Target, ethyl tert-butyl ether degradation protein EthD: MVYARTAFFQGTLTAPERQEFQDYMRAEVVPILQTFPGMQTLQLNFPEVIDPAGPQDLLLMMQHTYADQAAMDAALASERRTLSMHATNKILDKLAILVYHVNFQREALEPSLAK

Starting antibody Fv, with VH and VL each numbered sequentially: VH: DVQLQESGPSLVKPSQTLSLTCSVTGDSVTRGQWSWIRKFPGNRLEYMGFVDQEGIPHYNPSLKSRISITRDTSKNQYYLDLNSVTTEDTATYYCANLRNGYWGQGTLVTVSA VL: DIVLTQSPATLSVTPGNSVSLSCRASQSFTDGIHWYQQKSHESPRLLIKYDDMRLSGIPSRFSGSGSGTDFTLSINSVETEDFGMYFCQQSISLPPTFGGGTKLEIK

Predicted structure:
């Protein structure tokens, strides 16, 4: 069962601050994340439109996947994870951004071929 | 207000395990990173390790063969176990959340026969 | 490990004068130095993060600067409550490390 660790970043930012956050994540954090042991995929999802019932302060949903829970746990215990957290915390502290995580069991299903 | 308080023995014999507890109030040990840091005689500070929001420990490589950091979320506490101590482990031990600048008052642990 | 070397070990100053405390790193980096104050029988107090980001509630007479391997904590017009130990700390590389400290004392 593939496991997906997902980070949800939340905050109220001006347009320049949002650009600063995105640039920092791409330049300083993603390169570290790409070196996590056992990681299969890494995705950055920047919100365009959030339904009125959704979290209006959502800035980024970042997800990375692993073959199983043991692989995910090993990655999270690695020194690479510690480095990424320290690098990320700089921009979070600067811009008052909050983060929380949800770990998912991923079920990947194939679409049907439409008639 | 967030408060951190160390507790445990002040005297430990060589070869024994040093065990300390950090009690956290005003915040949850499930949020962020919760560290152990020690200050040796002569004012040298050493970062020992931390437990993260998922409960996964991360250790200073110089200590990794002897150290264990764990937590109990129901008590909102986290713990330090340092095995096979010597007199060189005599220090003031702090629990801390470095990112937010929260520190306990520190507890002096003397390792002596 | 990144070694942080603080100088001088002791700095004597008359209140009202300005001082600079040095922290030199064994490797080059930016935005990686944090500064702490520790008075006798007290826990360390975080003053400055990421070289120059002063925390809320820290007096404006404290400032941080630096780049490369050379970092400085400056105190303009030292007040009597400023005497104590000052440590620099890095969290860029594992393990996080601290400098040996500078003692600021009354002249």
């Amino acid at each position: 069962m593939v496991y997906a660790r997902t980070a949800f970043f939340q905050g109220t930012l001006t347009a320049p601050e949002r650009q600063e956050f995105q640039d920092y994540m791409r330049a300083e954090v993603v390169p570290i994340l790409q070196t996590f042991p056992g990681m299969q995929t890494l995705q950055l999802n920047f919100p365009e439109v959030i339904d009125p019932a959704g979290p209006q302060d959502l800035l980024l949903m970042m997800q990375h996947t692993y073959a199983d829970q043991a692989a995910m746990d090993a990655a999270l215990a690695s020194e690479r994870r510690t480095l990424s957290m320290h690098a990320t915390n700089k921009i979070l502290d600067k811009l008052a951004i909050l983060v929380y995580h949800v770990n998912f069991q991923r079920e990947a299903l194939e679409p049907s071929l439409a008639k | 207000d967030v408060q951190l308080q160390e507790s445990g023995p002040s005297l430990v014999k060589p070869s024994q395990t040093l065990s300390l507890t950090c009690s956290v109030t005003g915040d949850s040990v499930t949020r962020g990173q919760w560290s152990w840091i020690r200050k040796f005689p002569g004012n040298r500070l050493e970062y020992m390790g931390f437990v993260d929001q998922e409960g996964i420990p991360h250790y200073n490589p110089s200590l990794k063969s002897r150290i264990s950091i764990t937590r109990d979320t129901s008590k909102n506490q986290y713990y330090l176990d340092l095995n096979s101590v010597t007199t060189e482990d005599t220090a003031t031990y702090y629990c801390a959340n470095l990112r937010n600048g929260y520190w306990g008052q520190g507890t002096l642990v003397t390792v002596s026969a | 490990d990144i070694v942080l070397t603080q100088s001088p070990a002791t700095l004597s100053v008359t209140p009202g004068n300005s001082v600079s405390l040095s922290c030199r790193a064994s490797q080059s980096f930016t935005d990686g130095i944090h500064w702490y104050q520790q008075k006798s029988h007290e826990s360390p107090r975080l003053l400055i993060k990421y070289d120059d980001m002063r925390l809320s509630g820290i007096p404006s007479r404290f400032s941080g600067s630096g780049s490369g391997t050379d970092f400085t904590l400056s105190i303009n017009s030292v007040e009597t409550e400023d005497f104590g130990m000052y440590f620099c700390q890095q969290s860029i590389s594992l393990p996080p490390t601290f400098g040996g400290g500078t003692k600021l004392e009354i002249k």

All structures and binding effects here were predicted from computer models of the interface, not measured.

## Mutant 1: VH Arg99

VH arginine 99, in CDR-H3, was changed to leucine. The arginine had formed a salt bridge with target Asp93, hydrogen-bonded to Asn89, and rested against Asn89 and Leu92. Predicted affinity was far lower than for the starting design, which remained the reference. No reliable binding mode emerged, probably because leucine could supply neither the charge nor the hydrogen bond.

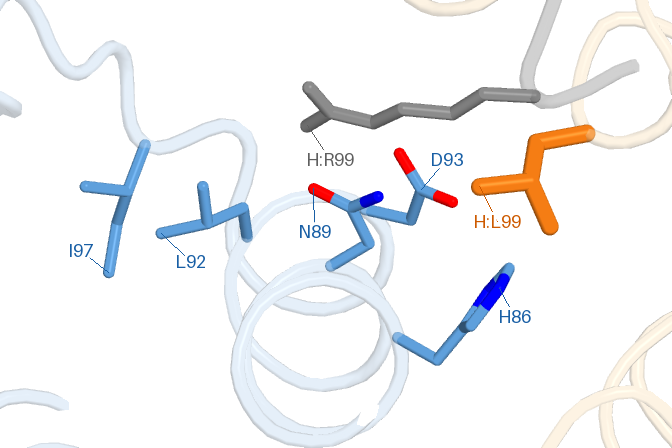
VH arginine 99 (gray) to leucine (orange), with target His86, Asn89, Leu92, Asp93 and Ile97 in blue. Throughout, dashed lines are the polar contacts of just the one model drawn; only those that persist from model to model count as bonds in the text.

## Mutant 2: VH Glu54 and Ile56

Two CDR-H2 substitutions were combined: VH glutamate 54 to threonine and isoleucine 56 to leucine. The glutamate had paired with target Arg5, and the isoleucine had touched target Ala77. Predicted binding was much weaker, and the Fv could not be placed with confidence. Either the missing charge or the altered branching beside Ala77 may have been responsible.

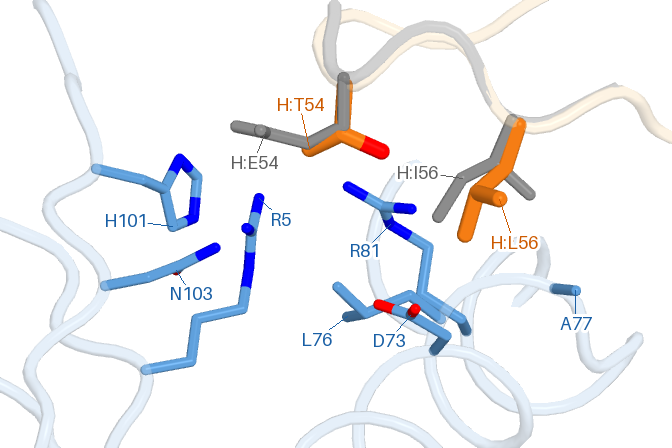
VH glutamate 54 to threonine and isoleucine 56 to leucine, overlaid on the reference pose near target Arg5, Ala77 and Arg81.

## Mutant 3: VH Arg99

VH arginine 99 to threonine replaced the partner of target Asn89, Leu92 and Asp93 with a small polar residue. Predicted affinity decreased sharply, leaving no dependable pose. Threonine can hydrogen-bond, but it is uncharged and was probably too short to stand in for arginine.

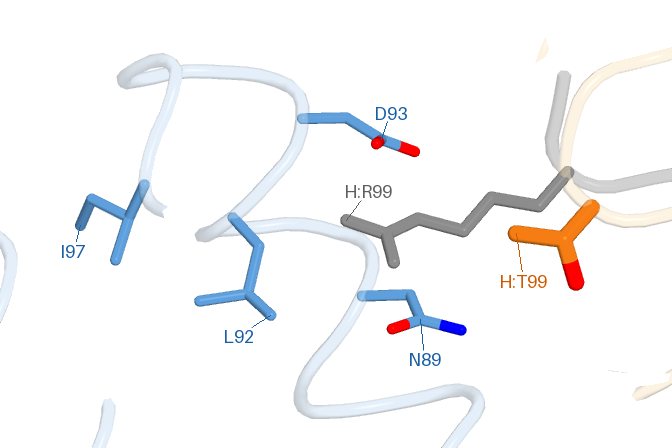
VH arginine 99 to threonine, with target Asn89, Leu92, Asp93 and Ile97.

## Mutant 4: VL Tyr50

VL tyrosine 50, in CDR-L2, was changed to serine. The tyrosine had lain against target Lys90 and Asp93, hydrogen-bonding to Asp93 and to the backbone of Asn89 and Lys90. The mutant had much lower predicted affinity and an uncertain pose. Serine kept a hydroxyl but presumably could not reach the target helix without the ring.

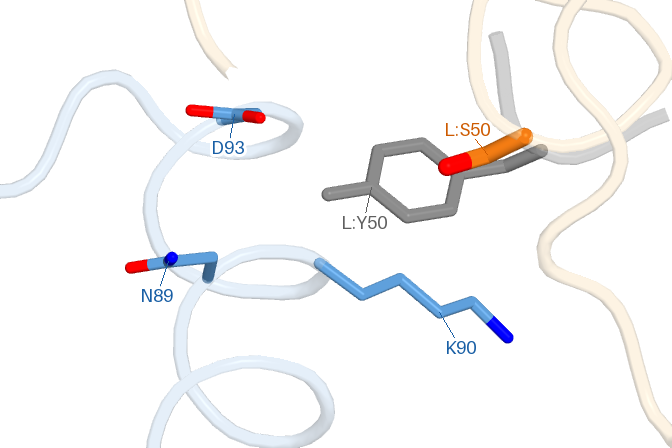
VL tyrosine 50 to serine, overlaid on the reference pose beside target Asn89, Lys90 and Asp93.

## Mutant 5: VL Tyr50

VL tyrosine 50 to proline altered the same contact with target Asn89, Lys90 and Asp93. Binding was predicted to be far weaker, and no convincing complex resulted. Proline offers neither an aromatic face nor a hydrogen-bond donor, and it may also have strained the loop.

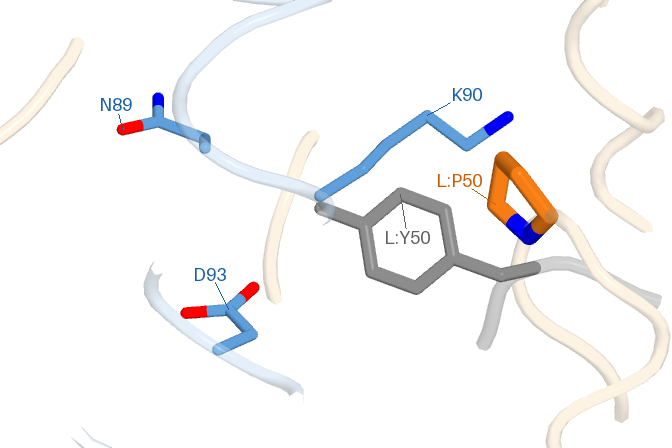
VL tyrosine 50 to proline, with target Asn89, Lys90 and Asp93.

## Mutant 6: VL Tyr50

VL tyrosine 50 to glutamine put a flexible amide where the ring had met target Lys90 and Asp93. A large decrease in predicted affinity followed, with the binding mode unresolved. This suggested that a fairly long hydrogen-bonding side chain could not replace the ring's flat surface.

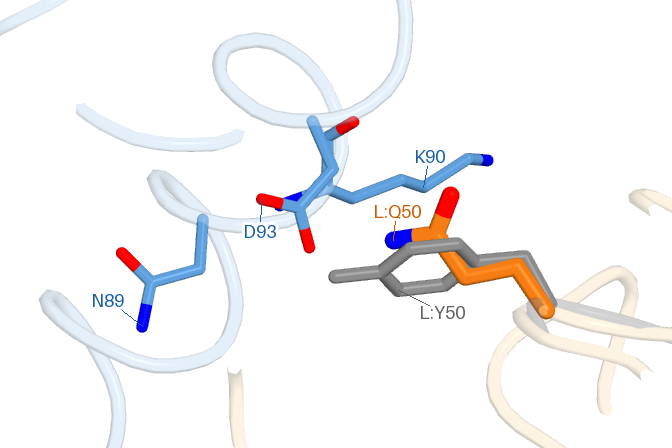
VL tyrosine 50 to glutamine, overlaid on the reference pose near target Asn89, Lys90 and Asp93.

## Mutant 7: VH Ile56 and VL Ser91

VH isoleucine 56 to valine was paired with VL serine 91 to glycine, in CDR-L3. The isoleucine had contacted target Ala77, while the serine had only grazed target His86. Predicted binding was much weaker, with no trustworthy pose. These modest contacts did not explain so large an effect, although reduced packing or a looser CDR-L3 could have contributed.

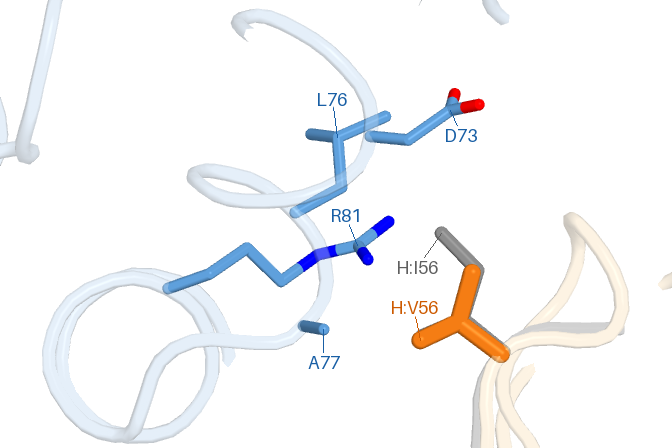
VH isoleucine 56 to valine, overlaid on the reference pose with target Asp73, Leu76, Ala77 and Arg81.

## Mutant 8: VL Tyr50

VL tyrosine 50 to asparagine exchanged the residue bonded to target Asn89, Lys90 and Asp93 for a short amide. Predicted affinity was far lower, and the Fv's placement was unreliable. Asparagine probably lacked both the reach and the packing surface of tyrosine.

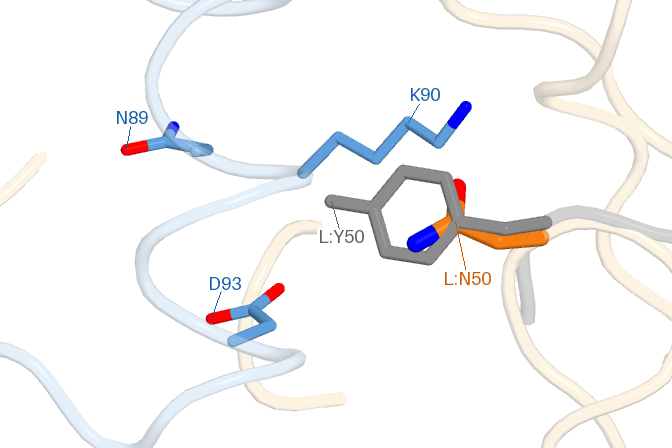
VL tyrosine 50 to asparagine, overlaid on the reference pose beside target Asn89, Lys90 and Asp93.

## Mutant 9: VH Gln33 and Glu54

VH glutamine 33 to phenylalanine, in CDR-H1, came with VH glutamate 54 to tyrosine. The glutamine had leaned on target Met85, and the glutamate had formed a salt bridge with target Arg5. Predicted affinity decreased greatly, and no pose was credible. Loss of the Arg5 pairing, shared with mutant 2, was one possible cause, and crowding by the new rings was another.

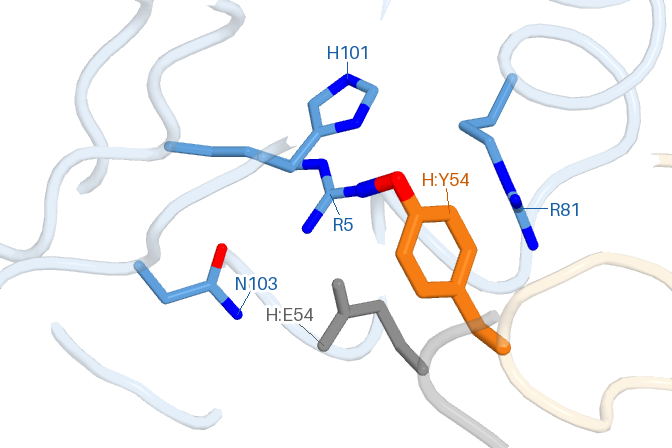
VH glutamate 54 to tyrosine, with target Arg5, Arg81, His101 and Asn103.

## Mutant 10: VH Gln33

VH glutamine 33 to aspartate made the residue touching target Met85 shorter and acidic. Predicted binding was stronger, and this mutant became the reference. The aspartate kept the Met85 contact, and VL Ser91 gained a backbone hydrogen bond to target His86. A negative charge near target Arg81 may have helped, as may a small shift in how the Fv sat.

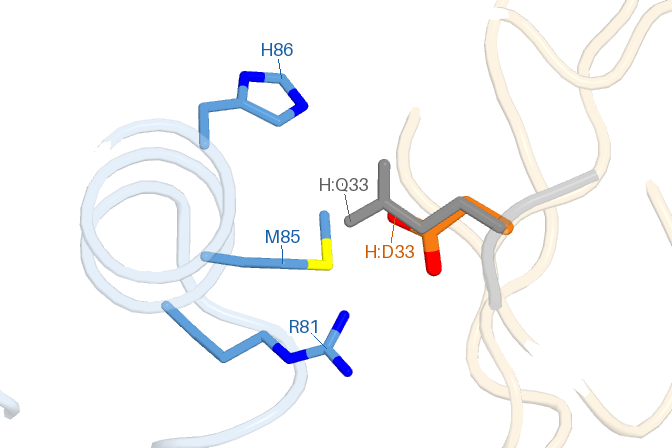
VH glutamine 33 to aspartate, with target Arg81, Met85 and His86.

## Mutant 11: VL Tyr50

VL tyrosine 50 to serine was repeated in the new reference, where the tyrosine lay against target Lys90 and Asp93 and hydrogen-bonded to the latter. Predicted affinity was again much lower, without a reliable pose. VH Asp33 apparently did not relieve the dependence on the ring.

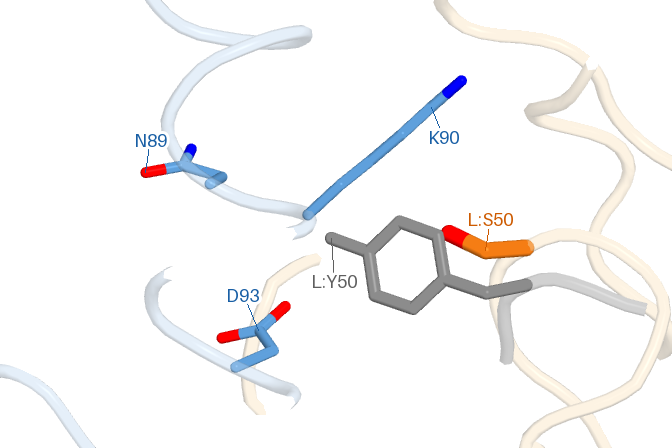
VL tyrosine 50 to serine, with target Asn89, Lys90 and Asp93.

## Mutant 12: VH Arg99

VH arginine 99 to tryptophan replaced the side chain that touched target Asn89 and paired with Asp93. Predicted binding became far weaker, and the complex was poorly defined. With aliphatic, polar and aromatic replacements all disfavored, the positive charge facing Asp93 seemed the likeliest requirement.

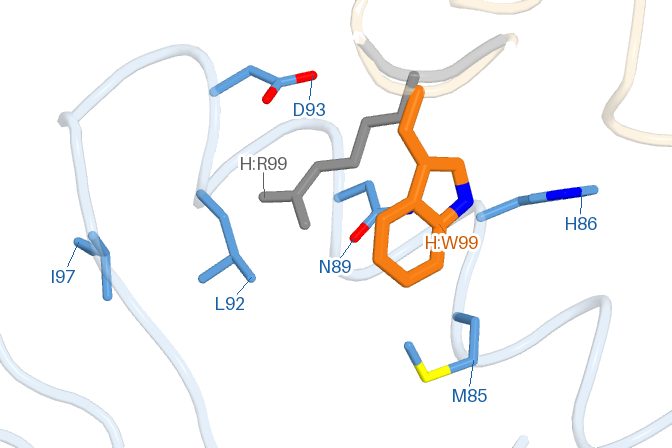
VH arginine 99 to tryptophan, with target residues including Asn89, Leu92 and Asp93.

## Mutant 13: VL Ser91

VL serine 91, which touched target His86 and made a backbone hydrogen bond to it, was changed to glutamate. Predicted affinity increased, and the substitution joined VH Asp33 in the reference. The same contacts persisted, so they did not account for the gain. An acidic side chain may have suited the surroundings of target His86 and Lys90.

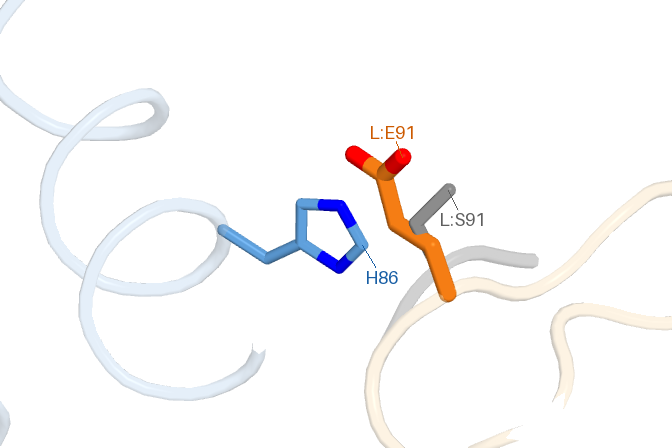
VL serine 91 to glutamate, beside target His86.

## Mutant 14: VH Asp33 and VL Leu94

The reversion of VH aspartate 33 to glutamine was combined with VL leucine 94 to glutamate, in CDR-L3. The aspartate had contacted target Met85, and the leucine had nestled against target Glu79, Thr82 and Leu83. Predicted binding was weaker, so the reference was retained.

VL Glu94 touched and hydrogen-bonded to target Thr82 but lost Glu79 and Leu83, while VH Gln33 scarcely reached target Met85. VH Phe50, Asp52 and Ile56 lost packing against target Thr82, Arg81 and Ala77, respectively, as VL Asp31, Tyr50 and Ile92 gained contact with target His86. Repulsion from Glu79 may have tilted the Fv, but the reversion also undid an earlier gain.

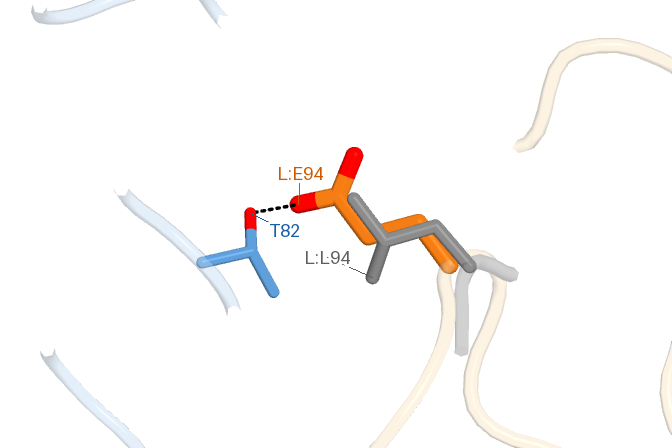
VL leucine 94 to glutamate beside target Thr82, with the reference Fv overlaid on the mutant's pose.

## Mutant 15: VH Asp52 and VL Asp31

VH aspartate 52 to serine, in CDR-H2, accompanied VL aspartate 31 to glycine, in CDR-L1. The aspartates had packed and formed salt bridges with target Arg81 and Lys90, respectively. Predicted affinity was much higher, and both substitutions entered the reference.

Each new residue only brushed its former partner, while VH Glu54 gained packing against target Arg5. The contacts did not readily explain the size of the gain, and neither substitution was tested alone. The lost salt bridges may not have repaid the cost of stripping water from their charges, or VH Asp52 may have repelled neighboring acids.

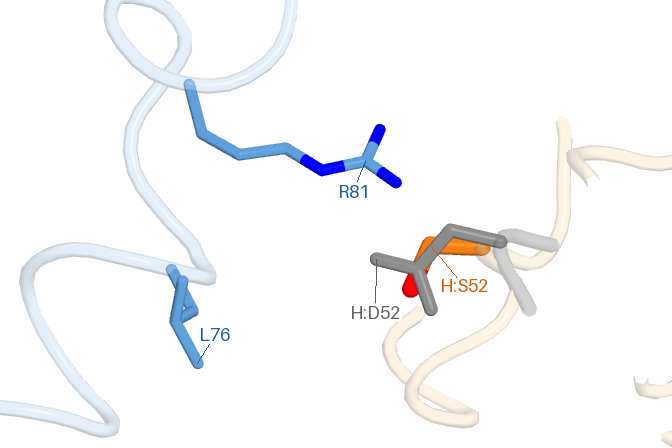
VH aspartate 52 to serine, with target Leu76 and Arg81.

## Mutant 16: VH Phe50 and Gln53

CDR-H2 received VH phenylalanine 50 to histidine and glutamine 53 to glutamate. The phenylalanine had rested on target Thr82, and the glutamine had made only glancing contact with target Arg5, Arg81 and His101. Stronger predicted binding made this the reference. The histidine stayed against Thr82, and the glutamate just skimmed Arg81 and His101. No new contact explained the gain, though a more polar ring or attraction to the nearby arginines could have contributed.

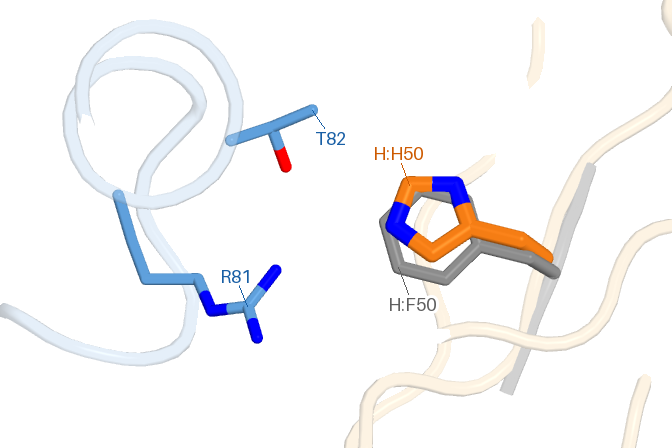
VH phenylalanine 50 to histidine, with target Arg81 and Thr82.

## Mutant 17: VL Tyr50 and Glu91

VL tyrosine 50 to valine was made together with VL glutamate 91 to arginine. The tyrosine had engaged target Asn89, Lys90 and Asp93, and the glutamate had contacted target His86. Predicted affinity decreased steeply, and neither substitution was kept.

The valine touched only Lys90 and made none of the tyrosine's hydrogen bonds. The arginine preserved the packing and backbone hydrogen bond with His86, and VL Met53 gained contact with target Lys94. Given the earlier single mutants, losing the tyrosine was probably enough, although the charge reversal may have added to the effect.

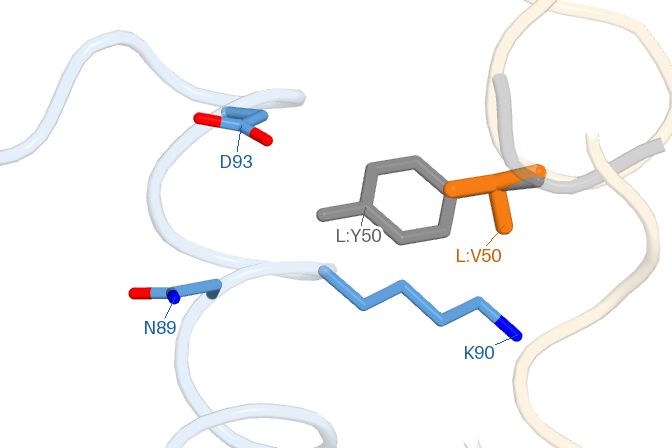
VL tyrosine 50 to valine, with target Asn89, Lys90 and Asp93.

## Final design

Mutant 16 was the best design, with a confidently modelled interface and far higher predicted affinity than the start. It carried the new residues VH Asp33, His50, Ser52 and Glu53, and VL Gly31 and Glu91.

Final sequence: VH: DVQLQESGPSLVKPSQTLSLTCSVTGDSVTRGDWSWIRKFPGNRLEYMGHVSEEGIPHYNPSLKSRISITRDTSKNQYYLDLNSVTTEDTATYYCANLRNGYWGQGTLVTVSA VL: DIVLTQSPATLSVTPGNSVSLSCRASQSFTGGIHWYQQKSHESPRLLIKYDDMRLSGIPSRFSGSGSGTDFTLSINSVETEDFGMYFCQQEISLPPTFGGGTKLEIK

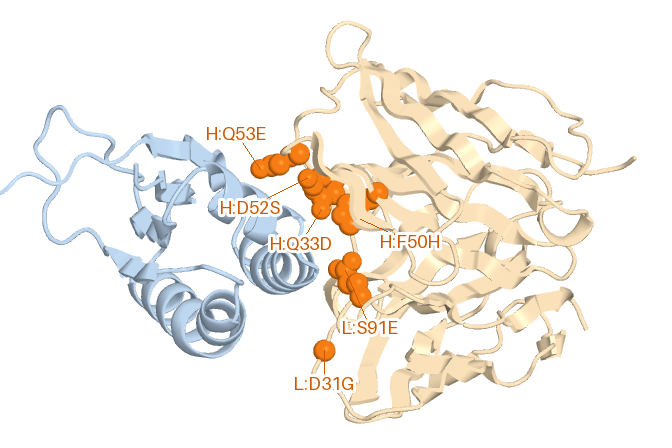
The final complex, with EthD in pale blue, the Fv in pale orange and side chains that differ from the start as orange spheres.

## What the predictions favored

The predictions favored a positively charged arginine at VH 99 and a tyrosine, with both ring and hydroxyl, at VL 50. These gripped the target helix at Asn89, Lys90 and Asp93, supported by a salt bridge from framework VL Lys49 to target Asp93. Every replacement tried at VH 99 or VL 50 greatly lowered predicted affinity.

Around target Arg5 and Arg81, well-placed acids were preferred. In the final model, VH Asp33 paired with Arg81 and VH Glu54 with both arginines. More salt bridges were not always better, since small neutral residues at VH 52 and VL 31 were jointly favored over aspartates. Glutamate was preferred to serine at VL 91, beside target His86.

Packing came from VH Ile56 on target Leu76 and Ala77, VL Leu94 on target Glu79, Thr82 and Leu83, and VH His50 on target Thr82, to which VH His58 also hydrogen-bonded. The predictions argued against removing the acid at VH 54, reshaping the isoleucine at VH 56 or putting an acid at VL 94, though each was tested only alongside another substitution.